The target is small ribosomal subunit protein uS4.

Target sequence: MARYIGPKTKISRKFGELIYGKTNKSFEKKKYPPGNSSSRNIKKTFYSTQLLEKQKIKYTYGILERQFLKMFYKASKKKGIKGEILLQLCESRLDNIVYRLNLSHSRPEARQLVSHRHITVNGKIVNIPSFNLKPGDKISLKEKHKHKANKNKLLGSDWLSWDNEKMIGIFKYIPNRNQITENINEKLIVELYSK

Starting binder: ETEEEIENEKILDKMFEMNTMDMFEYILDNKDEWPDSLKKEVLYILLIMYIDGSSLTPEEQEMIEVLFPELGFGEEDVEEMREKIKREFNQ

A model of the two together, with the target as the first chain:
Amino acid sequence: MARYIGPKTKISRKFGELIYGKTNKSFEKKKYPPGNSSSRNIKKTFYSTQLLEKQKIKYTYGILERQFLKMFYKASKKKGIKGEILLQLCESRLDNIVYRLNLSHSRPEARQLVSHRHITVNGKIVNIPSFNLKPGDKISLKEKHKHKANKNKLLGSDWLSWDNEKMIGIFKYIPNRNQITENINEKLIVELYSK
Amino acid sequence: ETEEEIENEKILDKMFEMNTMDMFEYILDNKDEWPDSLKKEVLYILLIMYIDGSSLTPEEQEMIEVLFPELGFGEEDVEEMREKIKREFNQ
Repeated sequence: MARYIGPKTKISRKFGELIYGKTNKSFEKKKYPPGNSSSRNIKKTFYSTQLLEKQKIKYTYGILERQFLKMFYKASKKKGIKGEILLQLCESRLDNIVYRLNLSHSRPEARQLVSHRHITVNGKIVNIPSFNLKPGDKISLKEKHKHKANKNKLLGSDWLSWDNEKMIGIFKYIPNRNQITENINEKLIVELYSK
Repeated sequence: ETEEEIENEKILDKMFEMNTMDMFEYILDNKDEWPDSLKKEVLYILLIMYIDGSSLTPEEQEMIEVLFPELGFGEEDVEEMREKIKREFNQ
């Protein structure tokens, strides 16, 4: 049996065919112009700060790299300040809203509740932590898990409400930037792309 | 919203579910069927990935450089899109 071949081998072979045509000068001329690949100490310092802030928002909200890329693309389609839109997309995630409704003590715990099908949105089970809620959406624990919702009051989130009798949370509206108090400098994140 | 815009969004949503190498293979396999509007959206996404760079291996960065001309974009097109991105995010 020949060496095992996975999906990466197919694309690597196609890519190799394109690269091995390097005697074709038109192919080389179509390459993207040289970017800033130089290791200037000053530029590395600013880039490192911006990159660290990107990592901070990703870890704060539990966002995977591909999901972050999708969020940037979605923000590009909306009118407004892109950094603020980015934060609003983060705040609209189901796992984050479960956390802010105090159905868990942490966002990782909230993510597990969603993934394990403990959470309903408008009466239907939604097990996608990255699911973006819309204003008016109702969030609750699955019937058999409602005993785990505690009496804790919803604190500091005017865009959310919690009905203790029905055990239902409501995502009322997308919060304004000034209501989002997470220690994240989204301007640094978007500056990564303004160079 | 046009029918083309709706179809383009479906294709892009599919691409966002792929890992990086599968996304590149998908582009190479399907680009000849795409309208110019979709190719420009794909250029935008690839350029965002390329500018950030922190999430890509050196091989993946080289692959993106090859994908630009494969999609039909020259150096001027890429620079124009980069300037568009700068304006959008440099409020």

All structures and effects on binding here are a model's presumably reasonable guesses, not measurements.

Design 1, p.Phe16Trp/p.Phe89Tyr, is predicted to be a wash against the parent, the best binder so far. Trp16 keeps phenylalanine's contacts with target Leu69, Lys70 and Tyr73 and adds a backbone hydrogen bond to Arg66. Tyr89 keeps target Val190 but gives up Phe72 and Lys82, and binder Asp13 loses its salt bridge to target Lys70. Gains and losses may cancel, and neither edit is kept.

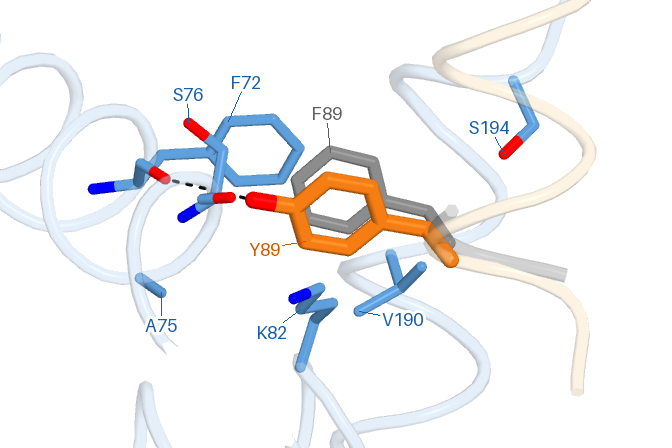
p.Phe89Tyr by target Phe72, Lys82 and Val190, with the old side chain gray, the new one orange and target residues blue. The close-ups each come from a single predicted structure, whose polar contacts are dashed; the text goes by what most predictions agree on, which may be fewer bonds.

With p.Glu65Gln, design 2, the modelled association seems to hold. This helix 4 residue only grazes target Tyr32, and as glutamine also Lys31, so its charge probably matters little. The parent stays.

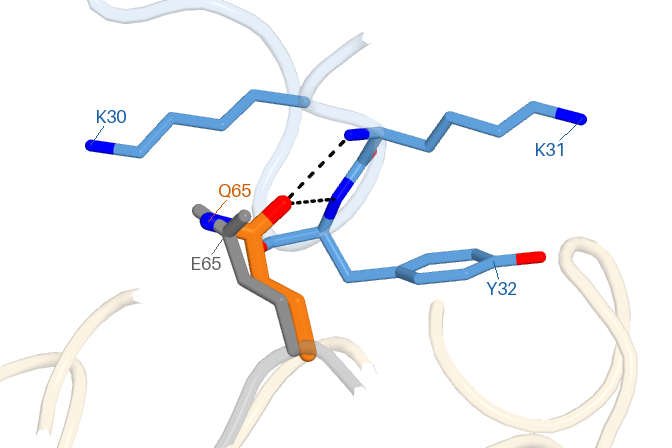
p.Glu65Gln near target Lys30, Lys31 and Tyr32.

Design 3, p.Glu62Val, versus the parent in predicted binding: advantage to the parent. Glu62, in helix 4, has no lasting target contact, and valine merely brushes target Ile19. The contacts do not explain the loss, though valine is generally a poorer helix former.

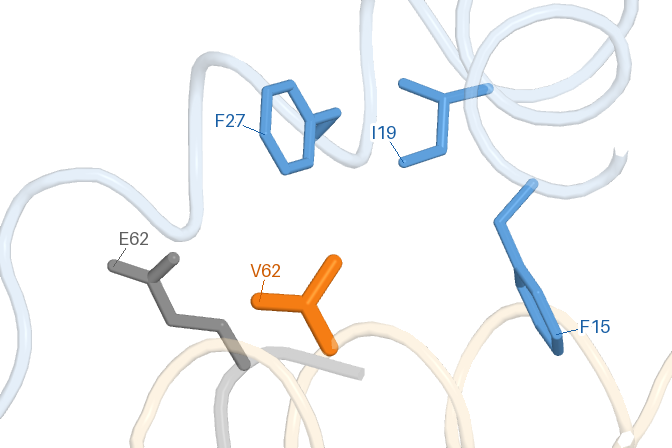
p.Glu62Val with target Phe15, Ile19 and Phe27.

Design 4, p.Gly53Tyr/p.Phe73Asp, computes as a probable large impairment. Gly53 lightly touches target Tyr47, whereas neither new loop residue settles against the target. The binder shifts, losing salt bridges to target Lys10 and Lys70. Removing a flexible glycine or swapping a ring for a charge could disturb the loops, but the edits are not tested separately. Both are dropped.

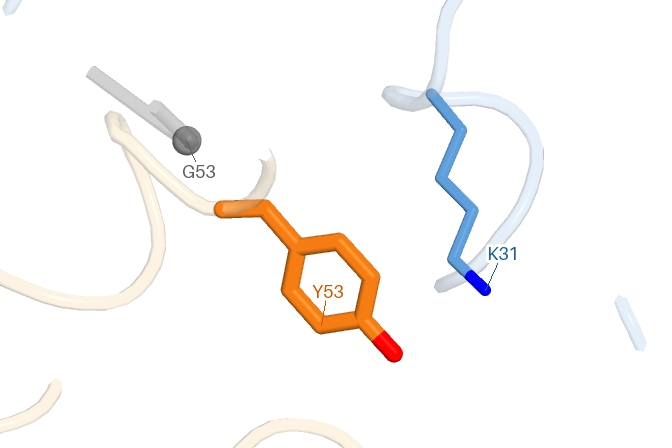
p.Gly53Tyr with target Lys31.

With p.Glu88Trp, design 5, predicted association appears unchanged. Glu88, in helix 5, skims target Ser76 and Lys82, and tryptophan skims only Lys82. The large ring apparently finds nowhere to bury itself and is not kept.

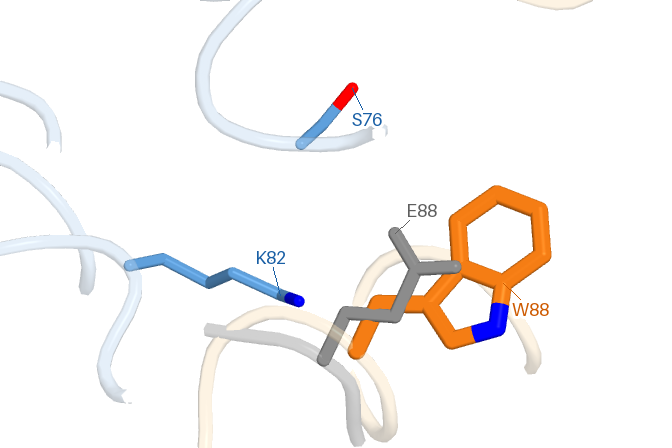
p.Glu88Trp beside target Ser76 and Lys82.

Design 6 sets p.Ile45Trp against the parent: a large predicted advantage to the parent. Ile45, in helix 3, rests on target Leu69 and Tyr73, and with tryptophan the binder cannot be placed reliably. The site is probably too tight for an indole ring.

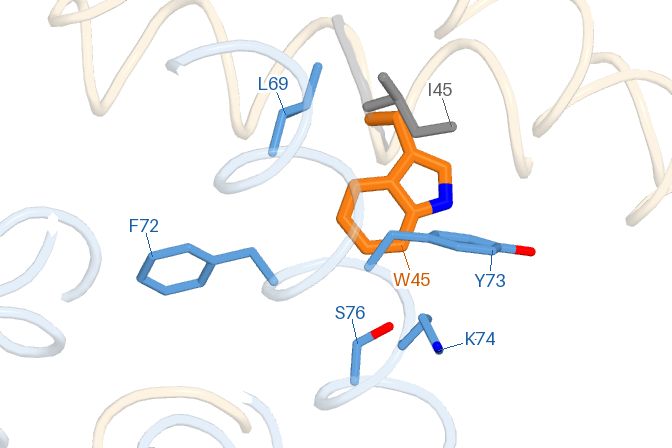
p.Ile45Trp laid onto the parent's pose, with target Leu69, Phe72 and Tyr73.

Design 7, p.Lys86Leu, is a probable impairment in the model and is dropped. Either side chain reaches from helix 5 to target Ser194 and Lys195, but binder Phe68 and Val78 now lose target Tyr32. The cost may lie there, or in removing a positive charge near the target's C-terminal carboxylate.

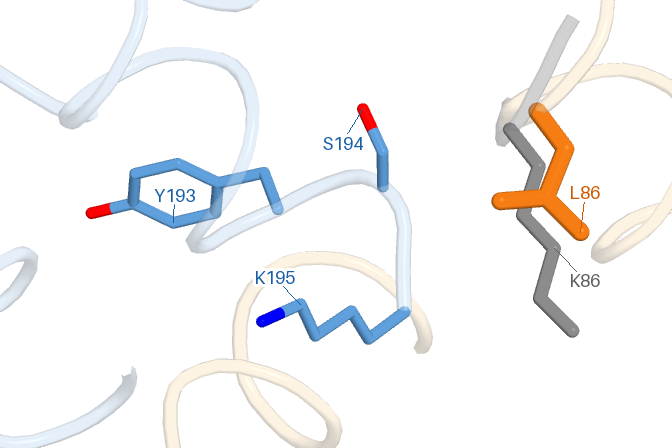
p.Lys86Leu by target Tyr193, Ser194 and Lys195.

With p.Phe16Ala/p.Met63Leu, design 8, computed association seems to deteriorate sharply. In the parent, Phe16 of helix 1 covers target Leu69, Lys70 and Tyr73, while Met63 of helix 4 meets target Ser12 and Phe15. The variant has no dependable placement and is set aside. Losing the aromatic ring is a plausible cause, but Leu63 may contribute.

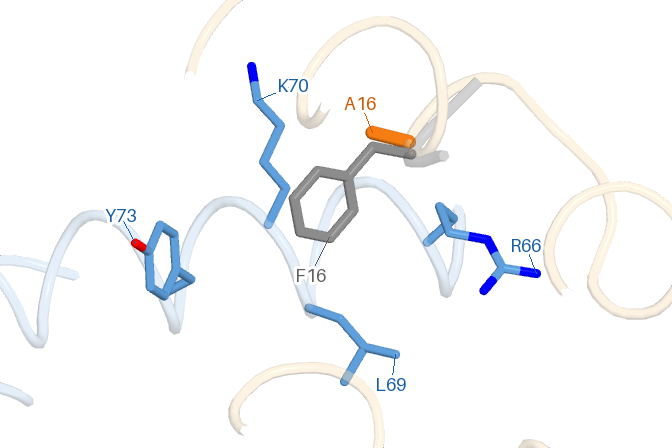
p.Phe16Ala with target Arg66, Leu69, Lys70 and Tyr73.

Design 9, p.Ile48Trp, versus the parent: predicted binding favors the parent by far. Ile48, in helix 3, lies against target Leu69 and Tyr193, and tryptophan leaves the binder's position uncertain. As at binder position 45, a turn away, excess bulk is the likely trouble.

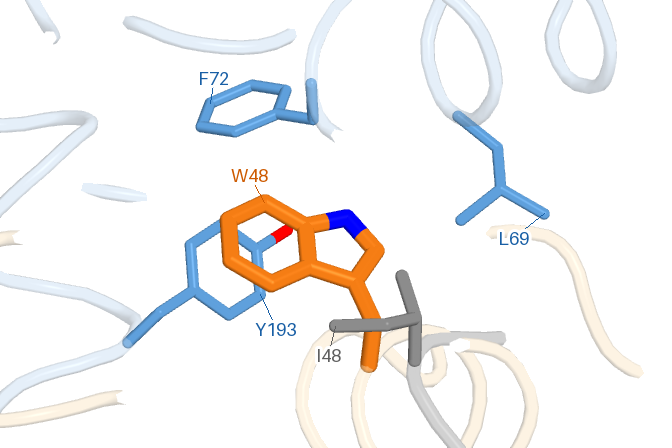
p.Ile48Trp among target Leu69, Phe72 and Tyr193.

Design 10, p.Ile48Leu, is a predicted improvement. Leucine retains target Leu69 and Tyr193 and adds Tyr73, while binder Phe89 gains target Tyr193. Moving the branch point without adding volume seems to suit this hydrophobic site where tryptophan does not. A hydrogen bond from binder Tyr44 to target Ser76 also forms, but it appears in designs 2, 5 and 7 without an overall gain. Design 10 becomes the parent.

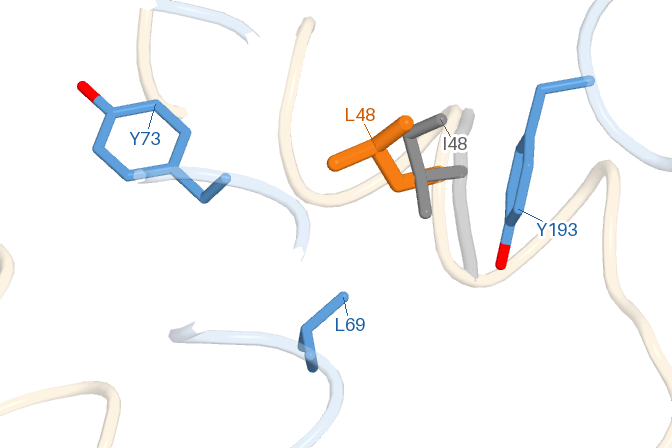
p.Ile48Leu among target Leu69, Tyr73 and Tyr193.

With p.Glu88Asp, design 11, modelled association seems to improve. Both acids only graze target Ser76 and Lys82. However, binder Asn90 now lies against target Ser194 and hydrogen bonds to its backbone, while binder Asp52 leaves target Tyr193. The shorter side chain may act indirectly, through the binder's tail. Asp88 is carried forward with Leu48.

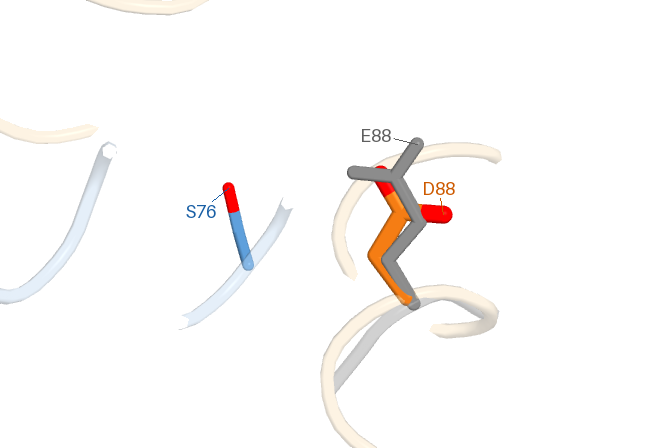
p.Glu88Asp near target Ser76.

Design 12, p.Ser54Tyr/p.Gln91His, against the new parent: a tie in predicted binding. Both loop positions start with only glancing contacts. Tyr54 leans on target Leu51 and hydrogen bonds to the backbone of target Tyr47, and His91 settles on target Lys82. These firmer contacts may be too peripheral to matter, and neither edit is kept.

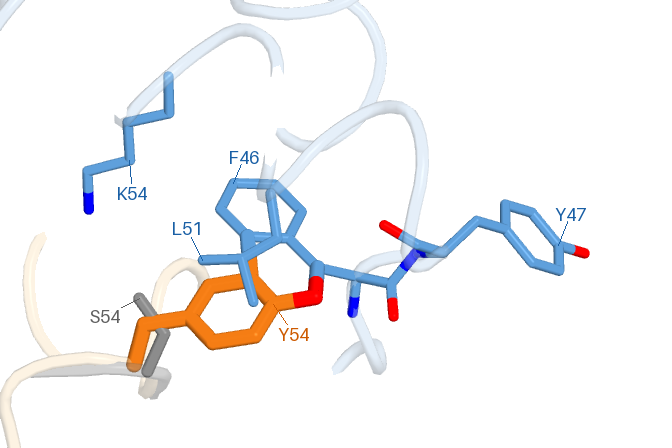
p.Ser54Tyr with target Phe46, Tyr47, Leu51 and Lys54.

Design 13, p.Ser54His, computes as a probable wash. Histidine rests on target Leu51, which serine only brushes. As with tyrosine, covering that leucine appears to add little, and the parent stands.

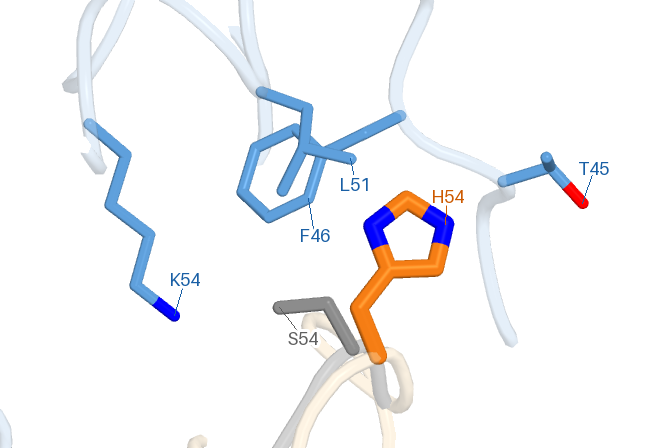
p.Ser54His with target Thr45, Phe46, Leu51 and Lys54.

With p.Asp52Glu/p.Phe89Leu, design 14, association is predicted to improve. Glu52, in helix 3, keeps the salt bridge to target Lys54, adds packing against target Lys54, Leu192 and Tyr193, and makes a backbone hydrogen bond to target Tyr47. It remains near the like charge of target Glu65. Leu89 loses target Lys82 but keeps Phe72, Ser76, Val190, Tyr193 and Ser194. Elsewhere, binder Tyr44 and Ile51 gain target Lys77 and Lys195 respectively, while binder Asn90 releases target Ser194. Glutamate's reach and leucine's compactness could each help, so the credit stays with the pair. Both enter the parent.

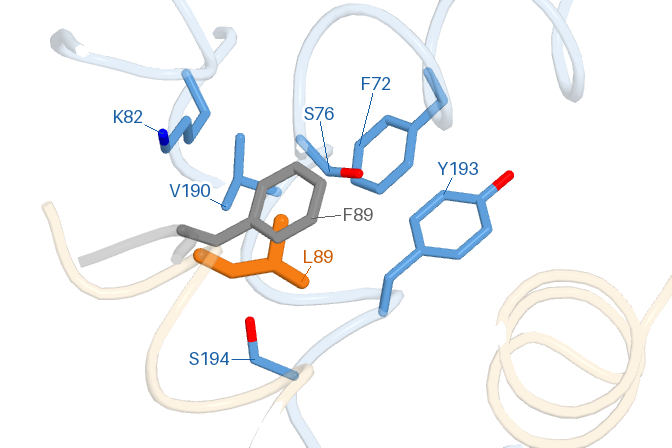
p.Phe89Leu by target Phe72, Ser76, Val190 and Tyr193.

Design 15, p.Arg82His, versus the parent: a computed tie. Either helix 5 residue hydrogen bonds to the backbone of target Lys195, suggesting that arginine's full charge is dispensable. Arg82 stays.

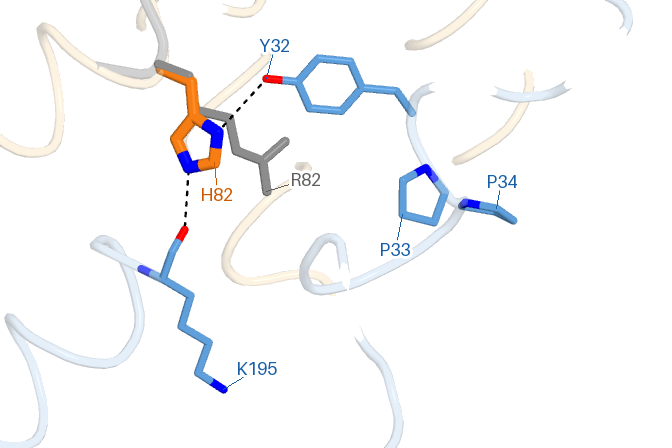
p.Arg82His with target Tyr32, Pro33, Pro34 and Lys195.

Design 16, p.Met49Ile, is expected to be a wash. Isoleucine takes over methionine's contact from helix 3 to target Leu69, so either hydrophobic shape seems adequate. Binder Glu25 gains target Lys10 as binder Met23 loses target Arg66. The parent is unchanged.

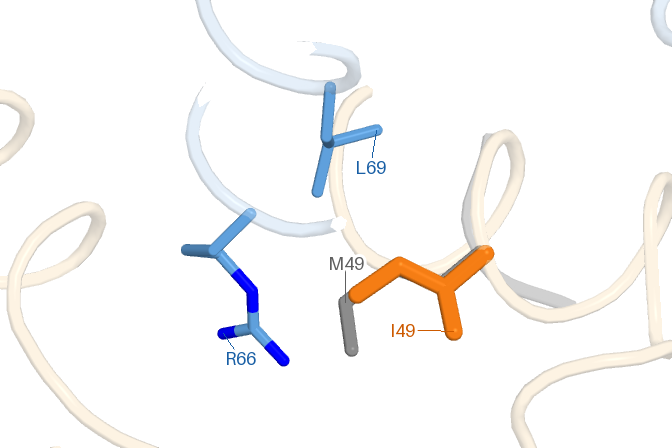
p.Met49Ile beside target Arg66 and Leu69.

With p.Met63Tyr/p.Glu75Tyr, design 17, predicted association seems to hold. Tyr63 meets target Phe15 as methionine does. Tyr75, in helix 5, reaches target Lys31, Tyr32 and Pro33, where glutamate has no regular partner, while binder Gln91 loses target Lys82. Added contact with this target loop brings no evident net benefit, and neither edit is kept.

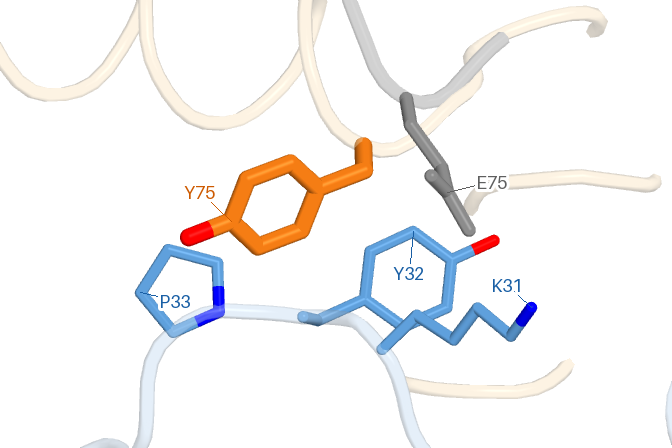
p.Glu75Tyr by target Lys31, Tyr32 and Pro33.

The best overall is design 14, carrying p.Ile48Leu/p.Asp52Glu/p.Glu88Asp/p.Phe89Leu. It is predicted to bind far better than the start, with a confidently modelled interface.

Final binder: ETEEEIENEKILDKMFEMNTMDMFEYILDNKDEWPDSLKKEVLYILLLMYIEGSSLTPEEQEMIEVLFPELGFGEEDVEEMREKIKRDLNQ

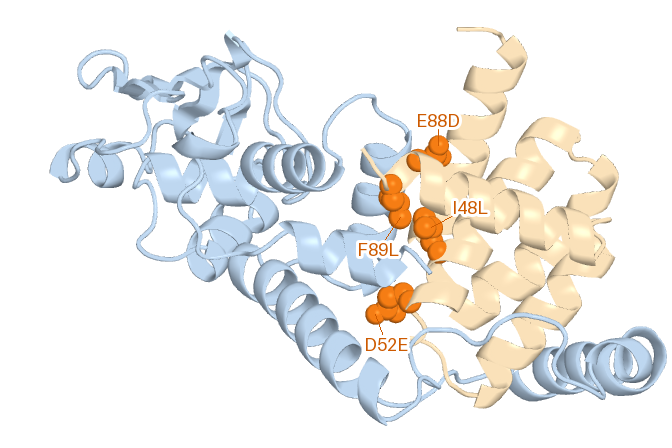
The whole final complex, target pale blue and binder pale orange, with side chains that differ from the start as orange spheres.

The predictions favor a binder that covers target Leu69, Phe72, Tyr73 and Tyr193 with medium-sized aliphatic side chains: isoleucine at binder position 45, leucine at 48, and methionine or isoleucine at 49. An aromatic ring at binder position 16 appears worth keeping. They also favor binder Glu52, salt bridged to target Lys54, together with binder Leu89, and the short acid Asp88 at the binder's edge.

They disfavor tryptophan at binder positions 45 and 48, valine at 62, leucine at 86, and the pairs Ala16 with Leu63 and Tyr53 with Asp73. Rings at peripheral binder positions 54, 75 and 88 are tolerated without evident gain, so a close fit at the hydrophobic center seems to matter more than extra contact around it.